The target is an HTH domain-containing protein from Paracoccus.

Target sequence: MPYEPNGPGWKRGATSADAAAKIAPRAETLRQMALDALRAAGEPMTADEIAARLRMDRLSIRPRISELKSAGRVVDSGQRGKTQAGKNAVRWRIAGAGGANHG

Starting nanobody, numbered sequentially along the chain: QVQLQESGGGLVQAGGSLRLSCAASGTTFRIDDMGWYRQAPGKERELVAGITRGGRTNYADSVKSRFTISRDNAKNTVYLQMNSLKPEDTAVYYCAADTDTDDYGIYWGQGTQVTVSS

A model of the two together, with the target as the first chain:
Amino acid sequence: MPYEPNGPGWKRGATSADAAAKIAPRAETLRQMALDALRAAGEPMTADEIAARLRMDRLSIRPRISELKSAGRVVDSGQRGKTQAGKNAVRWRIAGAGGANHG
Amino acid sequence: QVQLQESGGGLVQAGGSLRLSCAASGTTFRIDDMGWYRQAPGKERELVAGITRGGRTNYADSVKSRFTISRDNAKNTVYLQMNSLKPEDTAVYYCAADTDTDDYGIYWGQGTQVTVSS
Repeated sequence: MPYEPNGPGWKRGATSADAAAKIAPRAETLRQMALDALRAAGEPMTADEIAARLRMDRLSIRPRISELKSAGRVVDSGQRGKTQAGKNAVRWRIAGAGGANHG
Repeated sequence: QVQLQESGGGLVQAGGSLRLSCAASGTTFRIDDMGWYRQAPGKERELVAGITRGGRTNYADSVKSRFTISRDNAKNTVYLQMNSLKPEDTAVYYCAADTDTDDYGIYWGQGTQVTVSS
């Protein structure tokens, strides 16, 4: 699950994931990575599922999804998934791919 | 529908303090994660501090020891005590909350300006 950045010996000072986690991509890059993750999955995902797939902190990814939604780049797929805490959440799909929700 | 209203921003000299509040209204549902994010001009919106319903906190490294997040679950209100303010803390500060019944998984406030003069 998570990698939240507080694992012990894997945490930051000792692991190769340290370089990726310390050098946070710009928000524009994170938005594009989120869109790419949705395309690669071939199915809608919650913001927290996208964060997990990208190995990024959910609190850093959620604003990017909110921005994509506000820009019309992702839309509510009609499907629901779970947050990290187990709460219901919208599964997002890329806008315009999607007249074909086959649920 | 949840609405988040921030207050407490303003202009303050470096070294000073401010206390932000954010009240969530319009919901009968549980709010689990609440937090403060900030965005300076030309920069990304970044997490400042988060707090779970159980009280576990998380802070950006840049604000640790200077800022304290707290919440009052009965009032659905989150607070950010900001001490030893620096010009680098100048930003619009946004309250955020998640809920079980929200189509988006997160609600944002409209933001409150904090300006720290040198």

All structures and binding changes here are predicted by a computational model, not measured.

What does Thr52Ser do in the binder's CDR2, where the threonine has no steady contact with the target?

Result: Computed binding goes up sharply, and this design becomes the incumbent, the base for further mutations. Ser52 only grazes target Arg58, and binder Asp100 stops packing against target Lys87, so the contacts do not explain the gain.

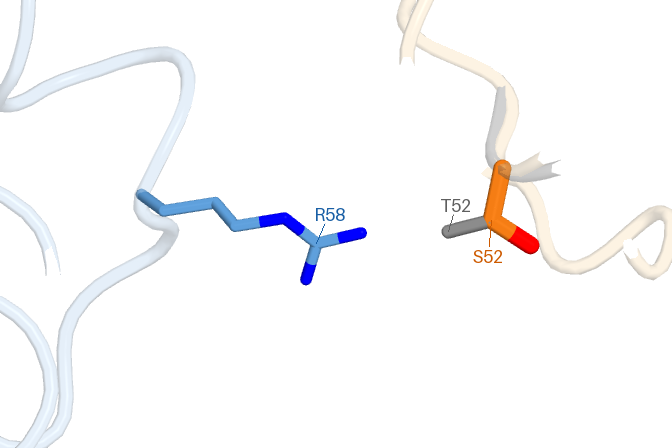
Thr52Ser near target Arg58, with the old binder laid onto the new pose, the old side chain gray, the new one orange and the target blue. Here and below, any dashes link polar atoms that lie close in one sampled model; the description keeps to bonds found in a majority of the models.

Binder Asp32 in CDR1 touches target Ala85 and forms a salt bridge with Lys87. In CDR3, Thr101 brushes target Asn88, and Ile106 rests on target Arg62 and Pro63. How do Asp32Glu, Thr101Asp and Ile106Thr fare together?

Result: The design ranks far lower, with no reliable pose. The longer glutamate may fit poorly beside target Lys87, but no mutation can be singled out.

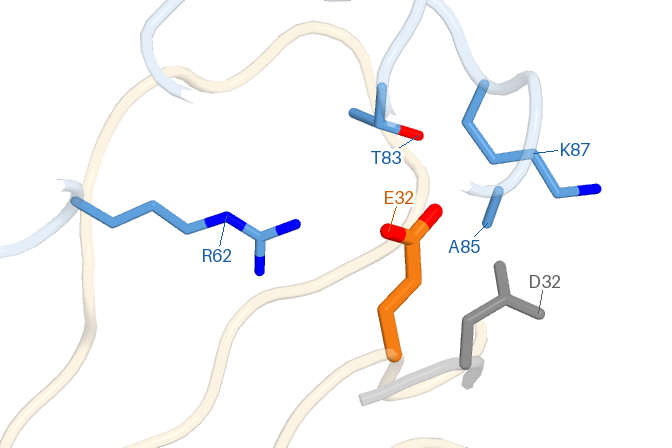
Asp32Glu with target Arg62, Thr83, Ala85 and Lys87.

What if Asp98Trp puts an aromatic ring in CDR3, replacing a salt bridge to target Lys87?

Result: This is a better predicted binder and the new incumbent. Trp98 lies against target Leu59 and Arg62, and in the shifted pose binder Asp100 pairs with target Lys87 while binder Asp32 loses that pairing. Burying nonpolar surface may account for the gain.

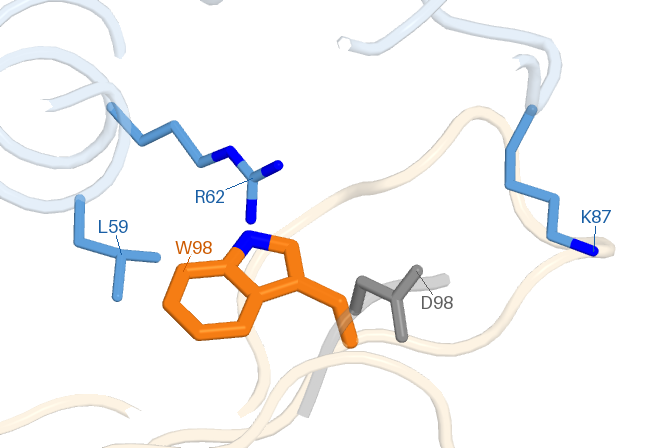
Asp98Trp with target Leu59, Arg62 and Lys87.

Binder Tyr104 in CDR3 packs against target Arg62, Thr83, Lys87 and Ala89. Binder Asp32 touches target Lys87, Ile106 grazes target Ser66, and Ile51 in CDR2 has no steady partner. What follows from Asp32Gly, Ile51Thr, Tyr104Asn and Ile106Thr?

Result: Computed binding goes down steeply. Gly32 and Asn104 hold no steady contacts, and the new threonines only skim the target. Losing the tyrosine's broad ring is a plausible cause, though it is not tested alone.

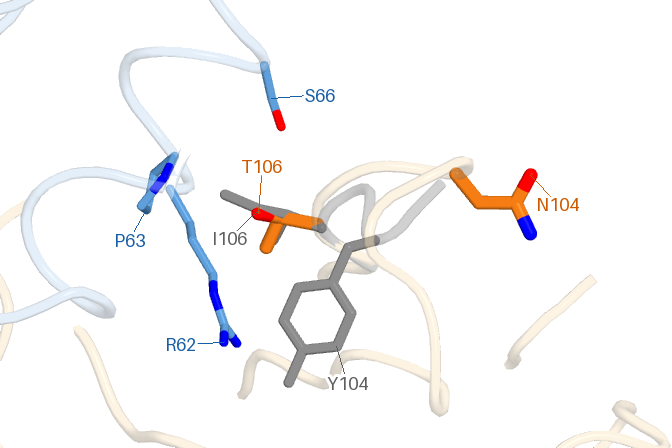
Tyr104Asn and Ile106Thr with target Arg62, Pro63 and Ser66, the old binder overlaid on the new pose.

CDR2 residues Arg53 and Arg56 have no steady partners, while binder Ile106 grazes target Ser66. What comes of Arg53Gln, Arg56Ser and Ile106Thr?

Result: The design ranks higher, and all three mutations are carried forward. Thr106 packs against target Pro63 and hydrogen-bonds to Ser66, Gln53 brushes target Lys87, and Ser56 stays free. Binder Asp102 gains a salt bridge to target Arg80 and a backbone hydrogen bond with target Val90. Shedding positive charge may also help against this basic surface.

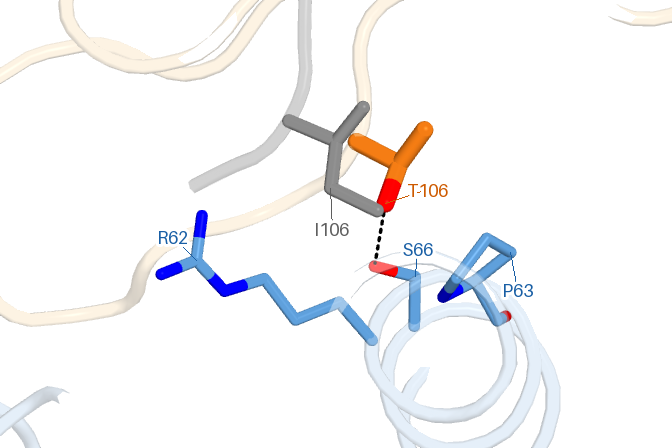
Ile106Thr with target Arg62, Pro63 and Ser66.

Asn58 in CDR2 hydrogen-bonds to target Asp57, Trp98 covers target Leu59 and Arg62, and Thr106 holds target Pro63 and Ser66. Where do Asn58His, Trp98Phe and Thr106Asn leave the binder?

Result: By the model, it is much less likely to bind. His58 touches target Trp10 and Asp57 without the hydrogen bond, Phe98 keeps the tryptophan's partners, and Asn106 makes only glancing contact. Lost hydrogen bonds, including the one to target Val90, may be responsible.

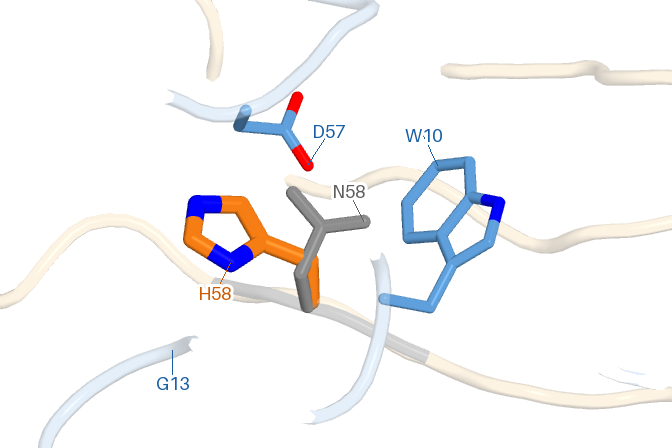
Asn58His with target Trp10, Gly13 and Asp57, the old binder overlaid on the new pose.

What happens when Trp98Asp alone restores the original acid, removing the ring from target Leu59 and Arg62?

Result: The design ranks far lower, and the model cannot place it confidently. This incumbent seems to depend on the ring's packing.

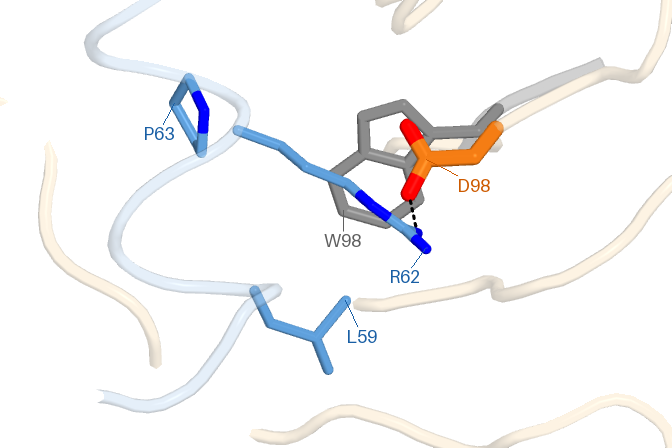
Trp98Asp with target Leu59, Arg62 and Pro63.

Phe29 in CDR1 makes no steady target contact. What is the effect of Phe29Val?

Result: Computed binding drops a long way. Val29 also lacks a partner, but the pose shifts and binder Asp103 replaces Asp102 at target Arg80. Direct contacts offer no explanation; the phenylalanine may support the loop's shape in this design.

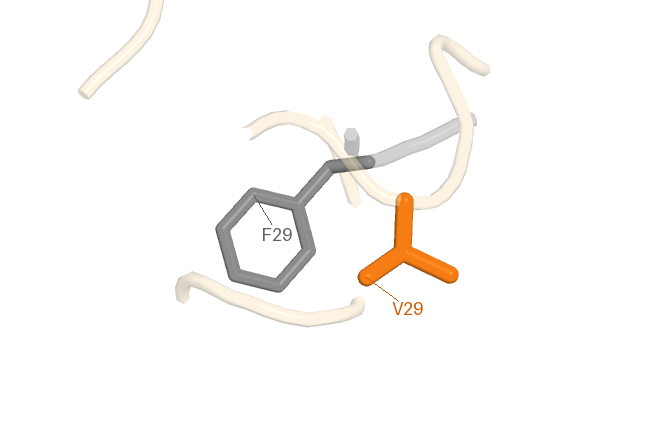
Phe29Val, with no target residue near enough to draw.

Asp33 in CDR1 forms salt bridges with target Arg58 and Arg62, and binder Tyr104 lies on target Arg62, Thr83 and Ala89. Binder Ser52 and Gln53 graze target Arg58 and Lys87, respectively. How does a design with Asp33Glu, Ser52Gly, Gln53Val and Tyr104Ser compare?

Result: It is a much poorer predicted binder. Glu33 keeps the salt bridges, but Gly52 has no steady contact, and Val53 and Ser104 merely brush target Ala85 and Lys69, respectively. The missing tyrosine ring is again a suspect.

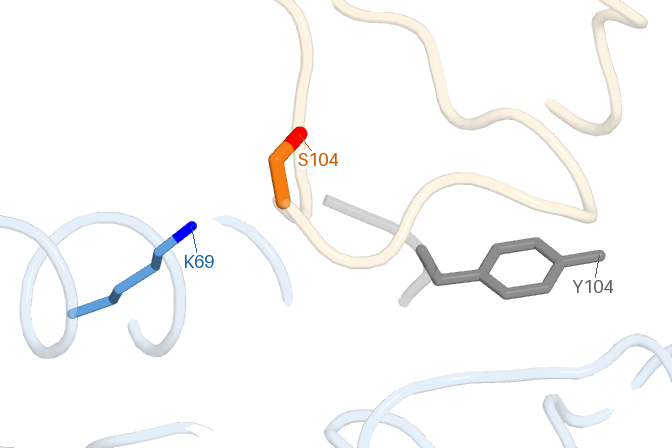
Tyr104Ser with target Lys69, the old binder overlaid on the new pose.

What does Asp33Tyr do on its own, exchanging the acid paired with target Arg58 and Arg62 for an aromatic side chain?

Result: The design ranks far below the incumbent and has no dependable pose. A bulky, neutral ring probably cannot replace a carboxylate between arginines.

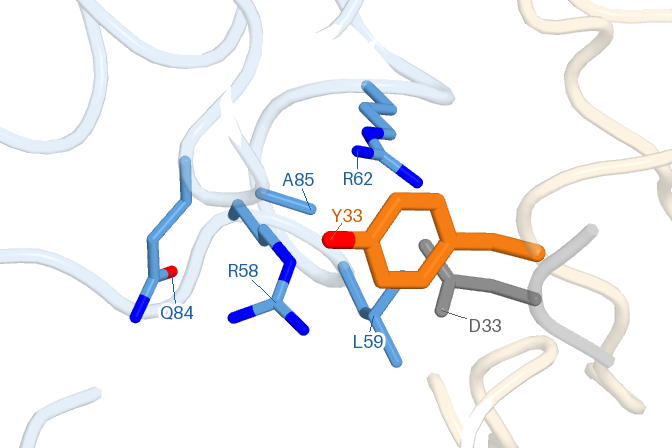
Asp33Tyr with target Arg58, Leu59, Arg62, Gln84 and Ala85.

Binder Asp32 now only brushes target Lys87. How does Asp32Ser fare?

Result: Binding becomes far less likely by the model, and no convincing pose emerges. So light a contact hardly explains this, though the charge may attract the basic patch from a distance.

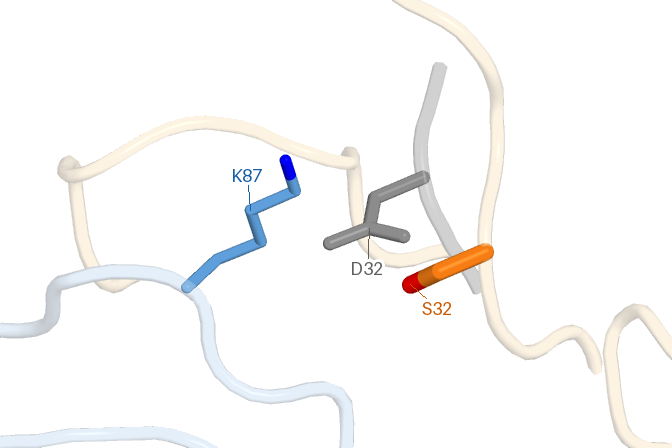
Asp32Ser with target Lys87.

In CDR3, Asp102 pairs with target Arg80 and lies along Ala89 and Val90, Trp98 covers target Leu59 and Arg62, and Gly105 grazes target Ser66. Binder Phe29 has no steady partner. What do Phe29Val, Trp98Asp, Asp102Val and Gly105Ala do together?

Result: Computed binding goes up, making this the incumbent. Val102 packs along target Asn88, Ala89 and Val90, keeping the backbone hydrogen bond, and binder Asp98 and Asp32 pair with target Arg62. Val29 stays free and Ala105 still grazes target Ser66. Phe29Val and Trp98Asp each ranked far lower alone, so context matters. Valine suits strand pairing and may favor a pose that accommodates them.

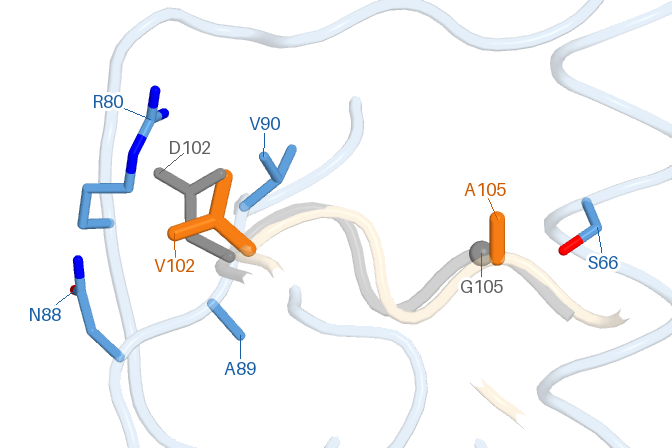
Asp102Val and Gly105Ala with target Ser66, Arg80, Asn88, Ala89 and Val90.

Binder Thr106 rests on target Pro63, and its backbone hydrogen-bonds to target Ser66. What if Thr106Ile restores the starting residue?

Result: The design ranks much lower, without a trustworthy pose. Isoleucine was tolerated earlier, so its extra bulk may conflict with the way CDR3 now sits.

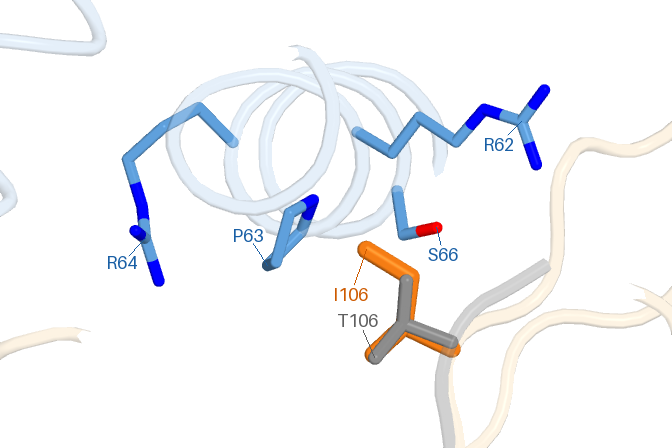
Thr106Ile laid onto the earlier pose, with target Arg62, Pro63, Arg64 and Ser66.

How does Asp33Tyr behave in this incumbent, where the aspartate touches target Leu59 as well as pairing with Arg58 and Arg62?

Result: Computed binding again falls heavily, and the pose is uncertain. The same outcome in two backgrounds suggests that this site needs negative charge.

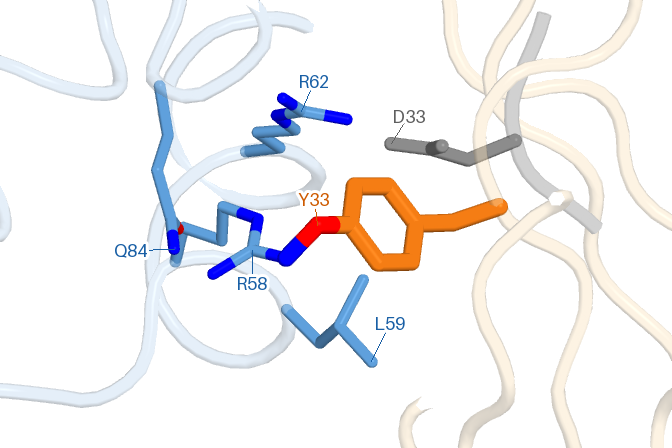
Asp33Tyr with target Arg58, Leu59, Arg62 and Gln84.

What happens when Thr106Asp puts a charge at the binder position that meets target Pro63 and Ser66?

Result: A far poorer predicted binder emerges. Asp106 has no steady contact, and the pose shifts, separating binder Asp32 from target Arg62. A carboxylate is probably costly to bury against proline.

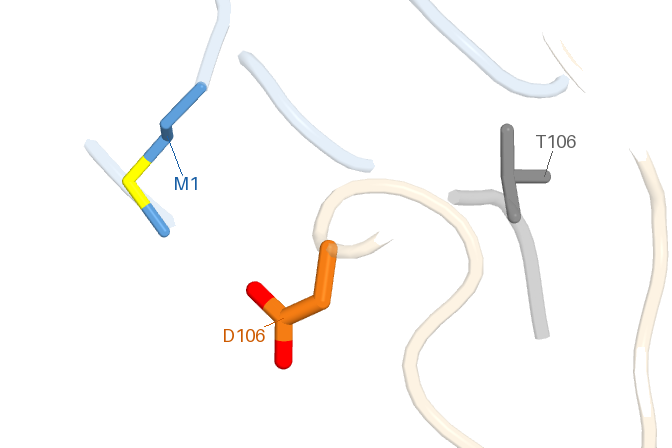
Thr106Asp with target Met1, the old binder overlaid on the new pose.

Binder Asp33 pairs with target Arg58 and Arg62, Asp100 with target Lys87, and Asp103 with target Lys69 while touching Trp92. What do Asp33Ser, Asp100Ser and Asp103Ser bring?

Result: The model finds binding much less likely and settles on no reliable pose. Lost charge pairing is the probable reason, though each acid's share is unknown.

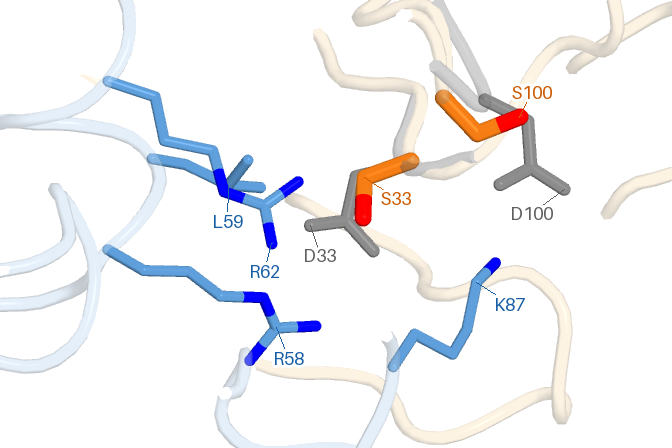
Asp33Ser and Asp100Ser laid onto the earlier pose, with target Arg58, Leu59, Arg62 and Lys87.

Gly50 in CDR2 lightly touches target Leu59. What does adding a side chain through Gly50Leu do?

Result: The design ranks far lower and cannot be placed with confidence. There may be no room for leucine so close to the target.

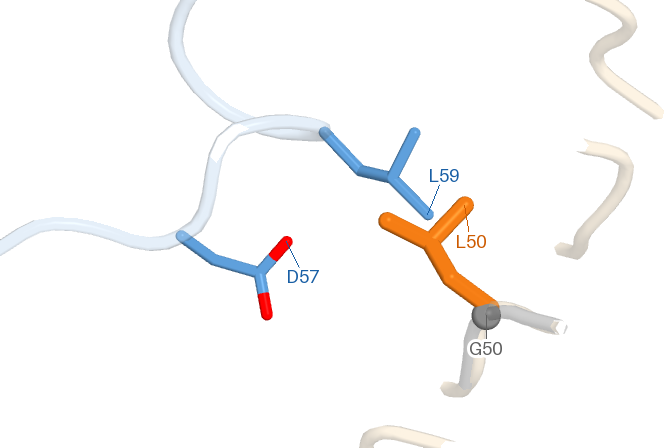
Gly50Leu laid onto the earlier pose, with target Asp57 and Leu59.

Binder Ser52 grazes target Arg58, Gln53 hydrogen-bonds to target Lys87, and Val102 lines target Asn88 to Val90. How do the reversions Ser52Thr, Gln53Arg and Val102Asp compare?

Result: Computed binding goes down. Thr52 still grazes target Arg58, and Asp102 regains its salt bridge to target Arg80 but packs only against Val90. Arg53 loses the hydrogen bond. Reduced packing and an arginine near a basic surface may both contribute.

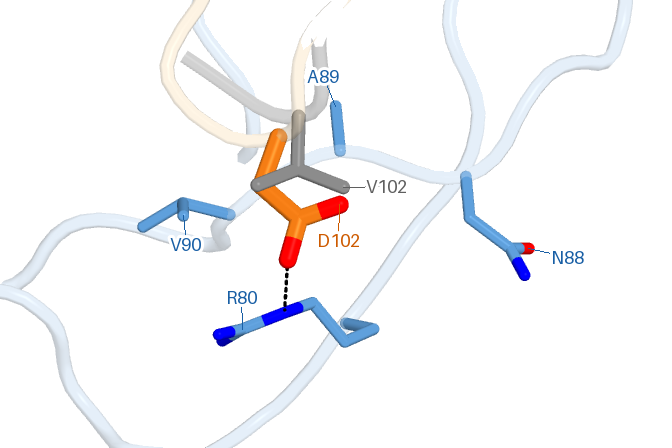
Val102Asp with target Arg80, Asn88, Ala89 and Val90.

Binder Asp32 pairs with target Arg62 and Lys87, Val102 lines the target strand, and Thr106 meets target Pro63 and Ser66. What is the effect of Asp32Glu, Val102Asp and Thr106Ile?

Result: The design ranks far lower, with no credible pose. Thr106Ile alone had a similar effect and could be enough to explain it.

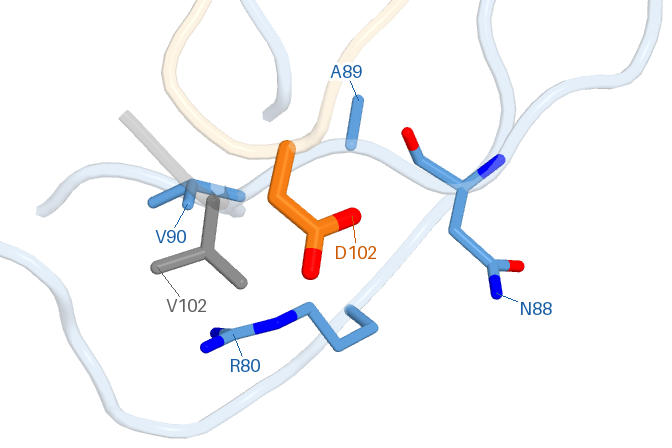
Val102Asp beside target Arg80 and the strand from Asn88 to Val90.

The best design overall is the incumbent carrying Phe29Val, Thr52Ser, Arg53Gln, Arg56Ser, Asp102Val, Gly105Ala and Ile106Thr. It ranks far higher than the start, and its interface is predicted with confidence.

Final sequence: QVQLQESGGGLVQAGGSLRLSCAASGTTVRIDDMGWYRQAPGKERELVAGISQGGSTNYADSVKSRFTISRDNAKNTVYLQMNSLKPEDTAVYYCAADTDTVDYATYWGQGTQVTVSS

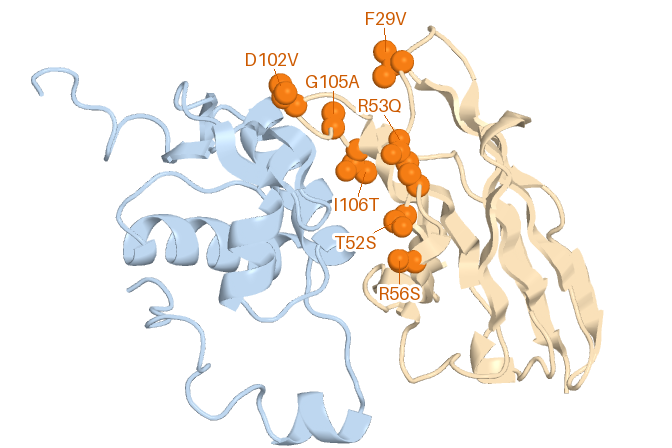
The final complex, with the target pale blue, the binder pale orange and side chains that differ from the start as orange spheres.

The predictions favor an acidic binder face against this basic target. Binder Asp32, Asp33, Asp98 and Asp100 meet the cluster of target Arg58, Arg62 and Lys87, while binder Asp103 meets target Lys69. Position 98 can suit tryptophan or aspartate, depending on the rest of the binder.

Around those charges, the model prefers close packing from CDR3: valine at 102 along the target strand at Val90, tyrosine at 104 over target Arg62, Thr83 and Ala89, and a small, neutral threonine at 106 against target Pro63. In CDR2 it favors small residues at 50 and 52, with the amides Gln53 and Asn58 hydrogen-bonding to target Lys87 and Asp57. The preferences at 53, 58, 102 and 104 rest only on combined mutations. Framework residues Tyr37, Glu44, Leu47 and Trp108 complete the interface but are never varied.

The predictions argue against removing the binder's charge at 32 or 33, adding bulk at 50, shrinking the ring at 104, or putting isoleucine or aspartate at 106 in the final loop.